# Remodelling a minibinder on the activating protein of an anaerobic ribonucleotide reductase

## The site and the starting design

The target is the anaerobic ribonucleoside-triphosphate reductase-activating protein from Acholeplasma, or possibly one domain of it. Proteins of this family use an iron-sulfur cluster to install a radical on their partner reductase. The binder is a 69-residue helical minibinder. Every structure and every binding outcome described here is computed, not measured.

Target sequence: MSNTSTLKLRVNDFISDSIVDGFGLRFVVFTQGCNLRCPGCHNPSTHALDEGKLIELTEIRKKWKRNPLLHGITISGGEPFLQPEPVLELIKMAHEDGLDVNIYSGNTYETLKKKDCPFIHEILKEADILIDGPFIQQLKNLNLLWRGSSNQRIIDLKKTNLTQELVIIPDS

Starting design: SILEKLKKKYGLSDKSVNLLVDVIKENPDLTFSDEDLDLAFKELARYSNPEDIERIAYQIVHYFKFYKR

Predicted complex (target, then binder):
């Protein structure tokens, strides 16, 4: 528990108040590092595993607490699941502050579920929404909310965990 | 005008502003304060690719339609 207060996340950037990165008004964390290298990726500066800044989770928490109008946080970037321990703790901190959590992954839910990592499994239990799947240029669709290509899904993790069946939120 | 002031503030092109204004006009029941427009222009300025700008304009208006207030 005391070790979690000193955990750091490798971060590319932040957006303090986004209306286009998930449900409602969001504080956005762009994590640094991605091993997927999707052609046409919207965040190419997030790919390098050794770039960005290591930032204490408590410092990230201080940033979002400046805006009481937030609906939640969005964890995006490169690939957040490459840093599962600090991401899990960040989710717990957001929930303590009354914020919901949307998280992106270039991996599918099914792929993440198969990984032998307890932190990843706990993220899938603790996060509220997962937006999964790689960006695929041939499936690009400009009418999709918060996604770039039609293979990507908005998954209600809370309902999925409750029902033990994948619950996909339809587009509107 | 407020639109010209915000365009200059965020370094947006006439084309980008016109795309957003067109999407706003598709939703005549929505009322945008100066603060709403500032937030909308700020978000739009994050993008430079024309396809992204069009997609983001729709997402901006979707936010004001379903989540603002």
């Amino acid at each position: 528990m005391s070790n979690t207060s000193t955990l750091k996340l490798r971060v590319n950037d932040f957006i303090s108040d986004s209306i286009v990165d998930g449900f409602g008004l969001r504080f956005v964390v762009f994590t640094q590092g991605c091993n997927l290298r999707c052609p046409g990726c919207h965040n190419p500066s997030t790919h390098a595993l050794d770039e960005g800044k290591l930032i204490e989770l408590t410092e990230i928490r201080k940033k979002w607490k400046r805006n009481p109008l937030l609906h939640g946080i969005t964890i995006s970037g490169g690939e957040p699941f490459l840093q599962p321990e600090p991401v899990l703790e960040l989710i717990k901190m957001a929930h303590e502050d009354g914020l919901d959590v949307n998280i992106y992954s270039g991996n599918t839910y099914e792929t993440l579920k198969k990984k032998d990592c307890p932190f990843i499994h706990e993220i899938l239990k603790e996060a509220d929404i997962l937006i999964d799947g790689p960006f695929i240029q041939q499936l690009k669709n400009l009418n999709l909310l918060w996604r770039g290509s039609s293979n990507q899904r908005i998954i209600d993790l809370k309902k999925t965990n409750l029902t033990q069946e994948l619950v996909i939120i339809p587009d509107s | 005008s407020i639109l010209e002031k915000l365009k200059k503030k965020y370094g947006l092109s006439d084309k980008s502003v016109n795309l957003l204004v067109d999407v706003i006009k598709e939703n005549p029941d929505l009322t945008f304060s100066d603060e709403d427009l500032d937030l909308a222009f700020k978000e739009l300025a994050r993008y430079s690719n024309p396809e992204d700008i069009e997609r983001i304009a729709y997402q901006i208006v979707h936010y004001f339609k379903f989540y603002k207030r």

The site poses a mixed chemical problem. One target loop, running from S16 to L25, places two acids, D17 and D21, beside greasy I19 and V20, and leaves backbone polar groups open to a partner. A second loop, from K140 to G148, offers a basic residue at one end, then L142, L145 and the broad aromatic W146. A binder has to answer charge, cover nonpolar surface and satisfy exposed backbone, all within a small footprint.

The starting design meets the site with helices 3 and 4. On helix 3, the binder's K42 and R46 form salt bridges with the target's D17 and D21, while E43 hydrogen-bonds to the backbone of I19. On helix 4, E51 pairs with K140, R55 lies on L142, I56 and Q59 cover V20, and Y63 rests against I19, G24 and L25.

## Helix 4 beside V20

The first mutant carries one swap on helix 4, Y58H, and is predicted to bind better than the starting design. It becomes the best design so far. Neither the old tyrosine nor the new histidine has a steady contact with the target. Elsewhere, the binder's R46 moves its salt bridge from D21 to D17, and Q59 loses its contact with W146. These shifts do not explain the gain.

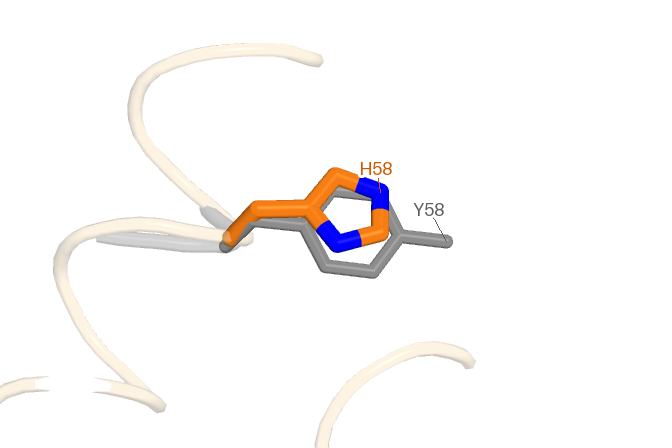
Close-up of Y58H, with the old side chain in gray and the new one in orange; no target residue is close enough to be drawn. Dashes in these pictures mark polar contacts in a single prediction; some don't hold up in repeat predictions, and the text doesn't count them.

Two residues earlier on the same helix, the next mutant has I56N, and its predicted binding is much weaker, so the swap is dropped. Isoleucine at this position lies against the target's V20. With asparagine, the model settles on no reliable placement, and new contacts cannot be read. A likely reason is that a polar amide is a poor match for the nonpolar valine.

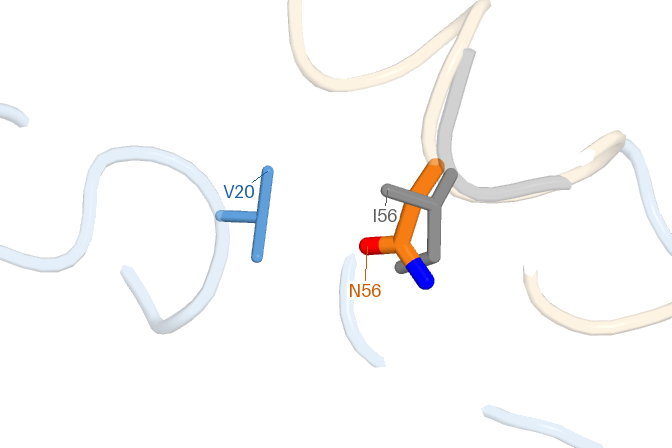
Close-up of I56N, with the target's V20.

## Both helices around the acidic loop

R46D + Y63M changes one residue on each helix, and the pair is predicted to bind worse than the best design so far, which stays as it was. Before the swaps, the binder's R46 pairs with D17 and lies on I15, while Y63 covers I19 and G24. Neither new residue has a dependable modelled position. Aspartate would bring negative charge towards an already acidic loop, which may contribute, but the two swaps are not separated.

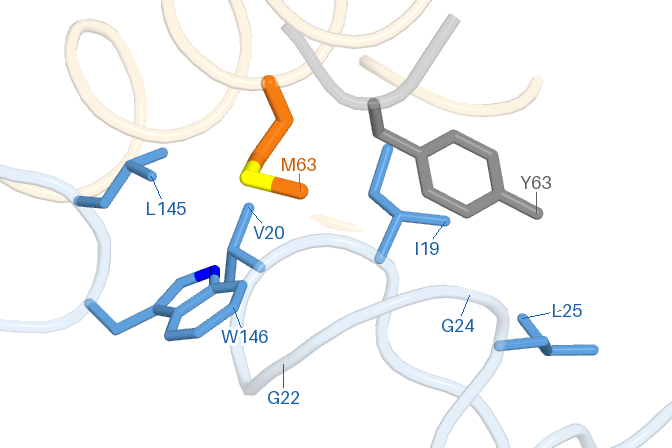
Close-up of Y63M, with the target's I19, V20, G22, G24, L25, L145 and W146.

E43N + Q59N puts an asparagine on each helix, and predicted binding is much stronger. Both swaps are carried forward. On helix 3, E43 had touched I19 and V20 and hydrogen-bonded to the backbone of I19, but its negative charge sat close to D21. The side chain of N43 hydrogen-bonds to the backbone of both D17 and I19, without that charge. On helix 4, N59 keeps V20, adds L145, and hydrogen-bonds to the backbone of L144 and W146, where Q59 reached only L144. The binder's L39 and K42 also come to rest on D17, and Y47 on V20. Relief of like-charge repulsion is a plausible part of the gain, though the pair leaves each swap's share unknown.

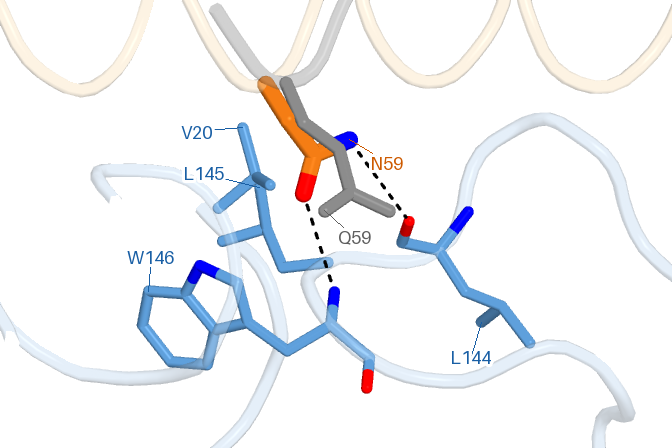
Close-up of Q59N, with the target's V20, L144, L145 and W146.

The next mutant combines N43F + Y47V + N59F + I60W, and it is predicted to bind much worse, so none of the four is kept. Both asparagines had been hydrogen-bonding to target backbone, Y47 had been covering V20 from the loop between the helices, and I60 had been resting on I19. No new contact can be trusted, because the predicted complex is not settled. Phenylalanine's side chain cannot form the hydrogen bonds that asparagine made, which may be part of the trouble; the individual effects remain mixed together.

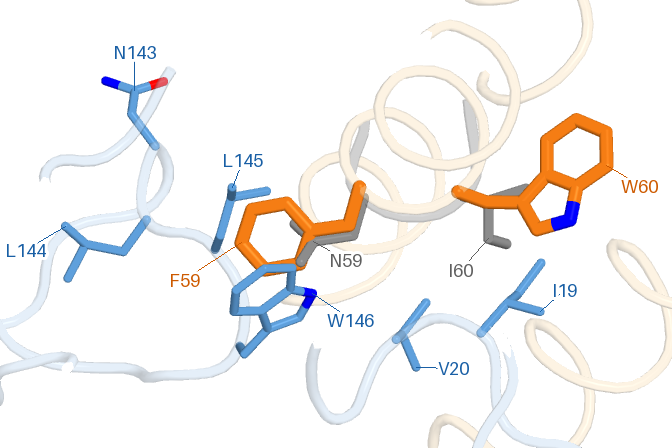
Close-up of N59F and I60W, laid onto the earlier design's pose, with the target's I19, V20, N143, L144, L145 and W146.

## From the acids to the second loop

R46M + N59Q again touches both helices, and predicted binding falls far below that of the best design so far, which is retained. M46 still lies on the target's I15, as arginine did, but it has no positive charge to offer nearby D17 and D21. Q59 still covers V20 and L145 and adds W146, yet it hydrogen-bonds only to the backbone of W146, no longer to that of L144. The binder's Y47 gains a hydrogen bond to D21. Loss of the arginine's charge is one reasonable suspect, but the longer amide could matter as much.

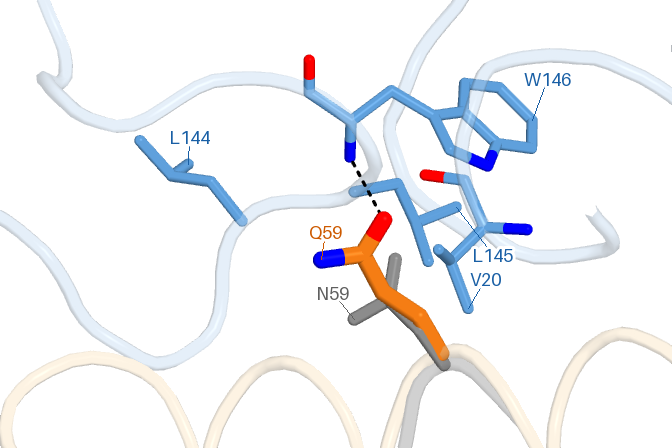
Close-up of N59Q, with the target's V20, L144, L145 and W146.

R55M is a lone swap on helix 4, and this mutant is predicted to bind much worse; arginine stays in place. Both side chains rest on the target's L142. The mutant even shows additions elsewhere: Y47 hydrogen-bonds to D21, N59 to W146, and I60 touches V20. The contacts therefore give no account of the drop.

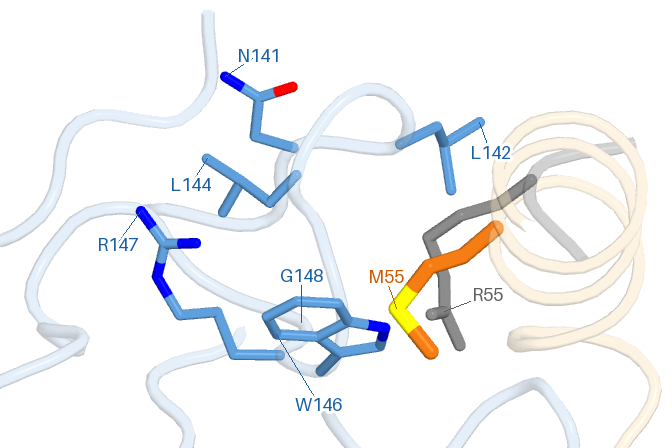
Close-up of R55M, with the target's N141, L142, L144, W146, R147 and G148.

With E51I, at the start of helix 4, predicted binding is again much weaker, and glutamate remains. E51 forms a salt bridge with the target's K140. Isoleucine carries no charge and cannot replace that bridge, which probably explains at least some of the loss. The mutant's own pose is too uncertain to show what isoleucine touches instead.

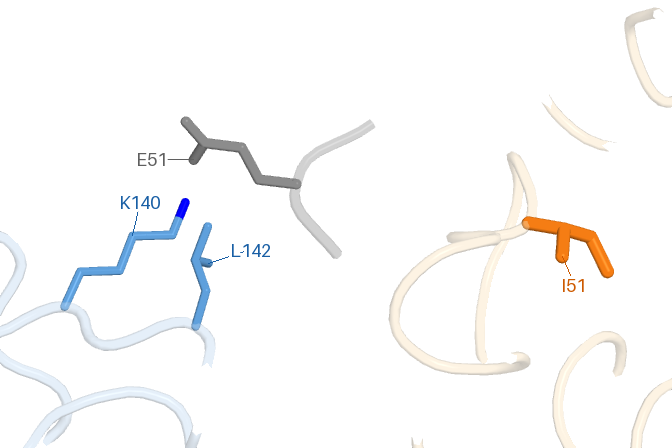
Close-up of E51I, laid onto the earlier design's pose, with the target's K140 and L142.

R55K returns to the position over L142, this time keeping the positive charge, and it too is predicted to bind much worse than the best design so far. The swap is not adopted. Lysine still covers L142 and adds a hydrogen bond to the backbone of R147, while Y47 gains one to D21. On contacts alone this would look like an improvement, so the result stands unexplained.

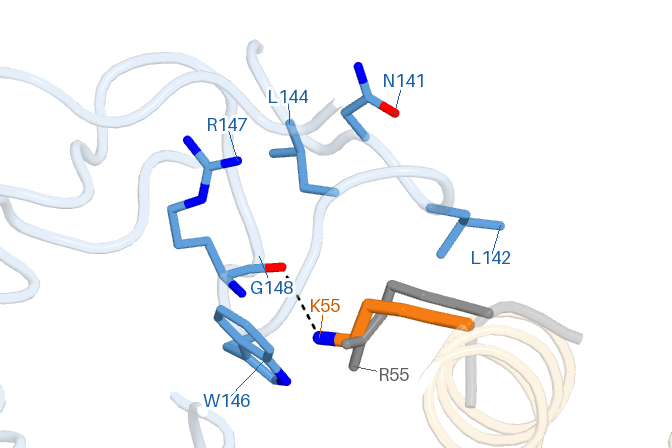
Close-up of R55K, with the target's N141, L142, L144, W146, R147 and G148.

## Helix 3 against D17 to I19

N43E + H58Y + N59Q + H62R restores three residues of the starting design and adds an arginine at position 62, and the mutant's predicted binding is much weaker. All four swaps are discarded. N43 and N59 had supplied side-chain hydrogen bonds to target backbone, H62 had rested on L145, and H58 had no steady contact. The new placement is unreliable throughout. Glutamate would return negative charge to the neighbourhood of D21, a plausible handicap, but one of several possible causes.

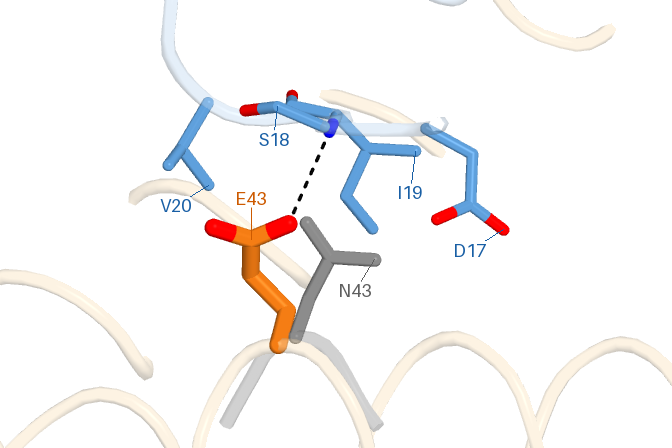
Close-up of N43E, with the target's D17, S18, I19 and V20.

N43I changes that helix 3 position alone, and the mutant is predicted to bind much worse, so asparagine stays. N43 touches S18 and I19 and hydrogen-bonds to the backbone of D17 and I19. Isoleucine's side chain can form no hydrogen bonds, which is the simplest reading of the loss, even though no confident new contacts are available. Here the effect belongs to position 43 by itself.

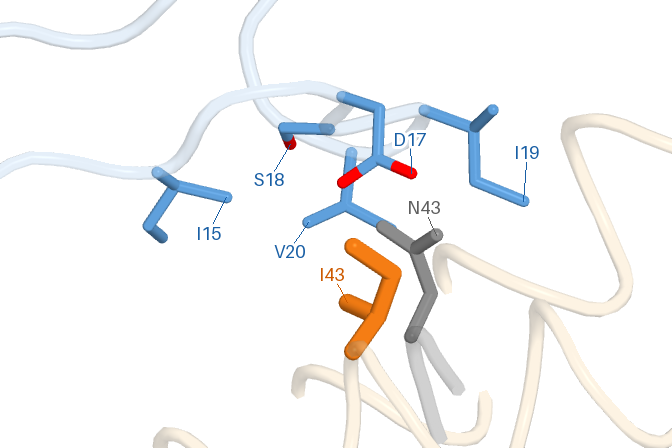
Close-up of N43I, with the target's I15, D17, S18, I19 and V20.

K42P + N43A + E51L + Y63F spans both helices, and predicted binding is once more much weaker; the best design so far is unchanged. The residues replaced include K42, paired with D17; N43, bonded to the loop backbone; E51, paired with K140; and Y63, lying against I19, G24 and L25. The model gives no firm pose for the replacements. Two salt bridges lose their charged binder partners, a likely cost, although proline within a helix could be just as damaging.

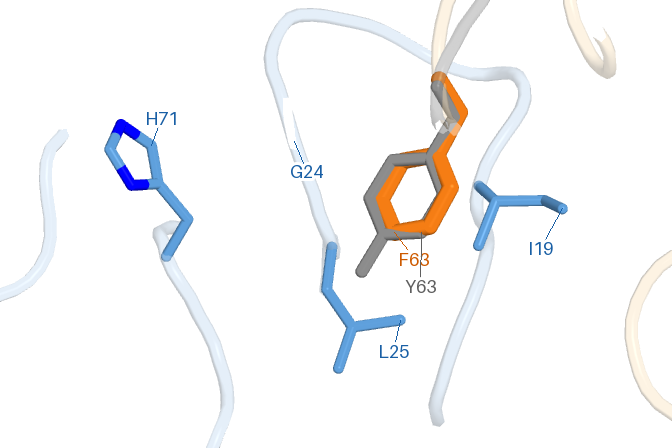
Close-up of Y63F, with the target's I19, G24, L25 and H71.

## Helix 4 over L142 and V20

E54Q is a single swap near the start of helix 4, and it is predicted to bind better. Glutamine is carried forward. E54 had no steady contact with the target, and Q54 makes only a marginal one with L142. Removing a negative charge beside a nonpolar leucine may help a little, but the contact is too slight to account for the gain with confidence.

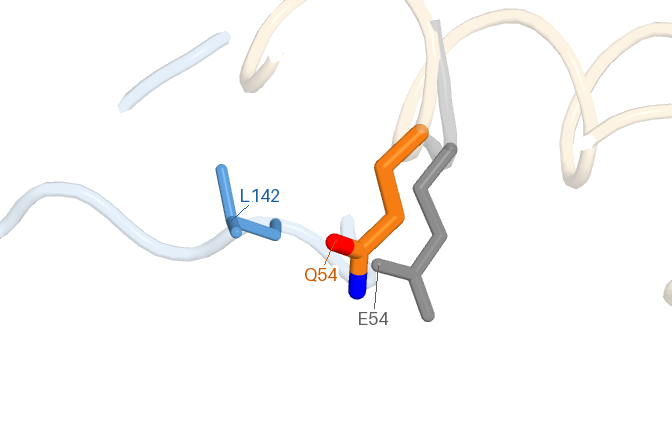
Close-up of E54Q, with the target's L142.

L19I + E51D + R55M + I56A joins one swap on helix 2 to three on helix 4, and the mutant is predicted to bind better, so all four enter the best design so far. Position 19 has no steady target contact before or after. D51 keeps the salt bridge with K140 and the contact with L142. M55 covers L142 and now G148, while A56 has only a faint touch on V20. Nearby, Q54 settles more firmly on L142. R46 trades its salt bridge with D17 for one with D21 and gains a hydrogen bond to S18, and N59 gives up its bond to the L144 backbone. Methionine at 55 did badly alone, so its neighbours probably matter; which swap drives the gain is unknown.

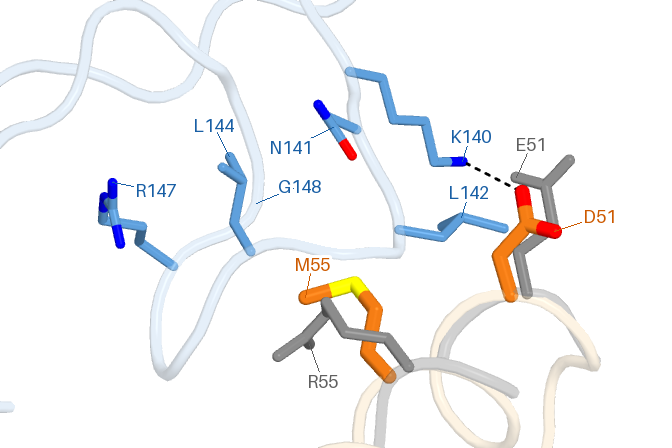
Close-up of R55M and E51D, with the target's K140, N141, L142, L144, R147 and G148.

A56M enlarges the side chain just introduced at position 56, and predicted binding is weaker, leaving alanine in place. Methionine covers the target's V20 more fully than alanine does. The added contact evidently does not pay for itself in the prediction; the bulkier side chain may fit poorly in this version of the helix.

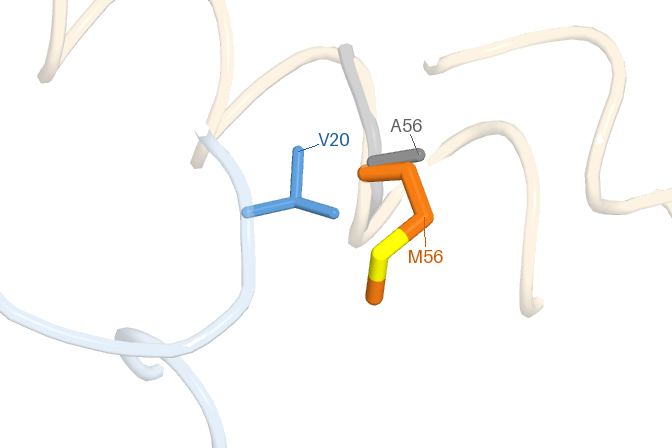
Close-up of A56M, with the target's V20.

## Outlying positions and the two loops

D29E + F66Y alters a loop residue and one near the end of helix 4, and predicted binding is essentially unchanged. The best design so far stands. Neither position has a steady target contact in either version, which fits the flat result.

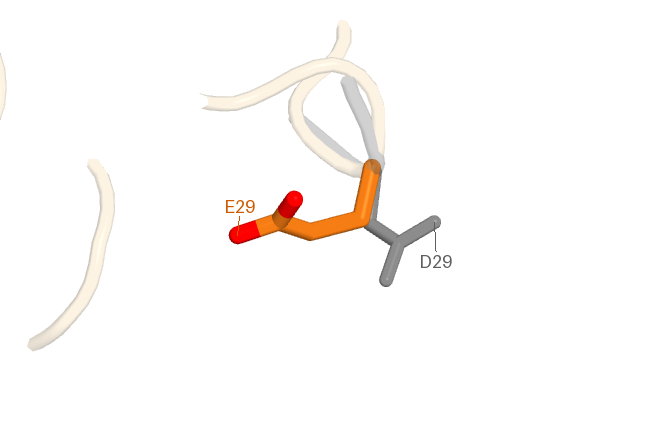
Close-up of D29E; no target residue is close enough to be drawn.

K42L + N59Y + H62R + Y67L returns to the heart of the site, and the mutant is predicted to bind much worse, so nothing is kept. L42 loses the salt bridge with D17 and barely reaches it. Y59 covers V20, L144, L145 and W146 and hydrogen-bonds to the backbone of L144 and W146, more than N59 managed. R62 keeps L145 but loses W146, and L67 no longer meets F23 or G24. Contacts also vanish between L39 and D17, Q54 and L142, and H58 and the backbone of N143. The lost charge pairing at D17 is a likely contributor, among four swaps that cannot be told apart.

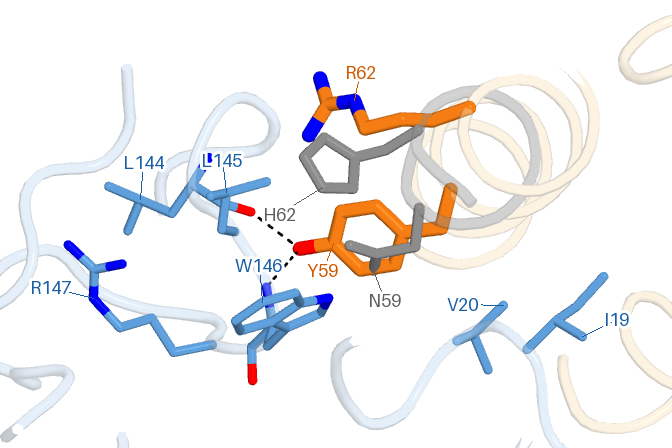
Close-up of N59Y and H62R, with the target's I19, V20, L144, L145, W146 and R147.

## The final design

The overall best is the design carrying Y58H, E43N, Q59N, E54Q, L19I, E51D, R55M and I56A. It is predicted to bind much better than the starting design, with a confidently modelled interface.

Final design: SILEKLKKKYGLSDKSVNILVDVIKENPDLTFSDEDLDLAFKNLARYSNPDDIQMAAHNIVHYFKFYKR

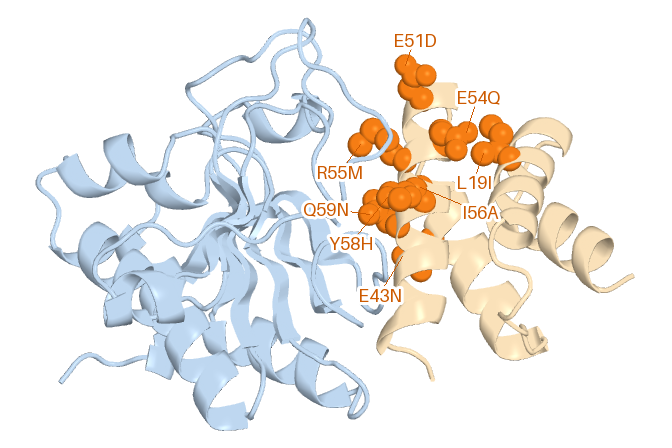
The whole final complex, with the target in pale blue, the binder in pale orange, and the side chains that differ from the start as orange spheres.

## What this target wants from a binder

On helix 3, the predictions favor a small, neutral amide at position 43, where N43 hydrogen-bonds to the backbone of D17 and I19. This is the best-supported lesson: isoleucine fails there alone, and glutamate, phenylalanine and alanine all fail within groups. Positive charge at 42 and 46 suits the target's D17 and D21, though every replacement there arrived with other swaps.

At the start of helix 4, position 51 needs an acid for the target's K140. Aspartate and glutamate both serve, while isoleucine alone fails. Position 54 favors glutamine over glutamate. Position 55 depends on its surroundings: methionine fails in one background and belongs to a better group in another, so a side chain there should not be judged in isolation.

Facing V20, position 56 disfavors asparagine, and methionine does worse than alanine in the later background. Filling more space is not a reliable goal here. N59 looks favorable for the second loop, but its effect was never isolated. H58 helps alone, for reasons the contacts leave open.

Aromatic Y63 and Y67, along with H62 and I60, seem worth keeping against the two loops, with the caution that their replacements failed only in company. What to avoid, on these predictions, is an uncharged residue in place of the acid at 51, a nonpolar one at 43, and the assumption that more contacts mean stronger binding.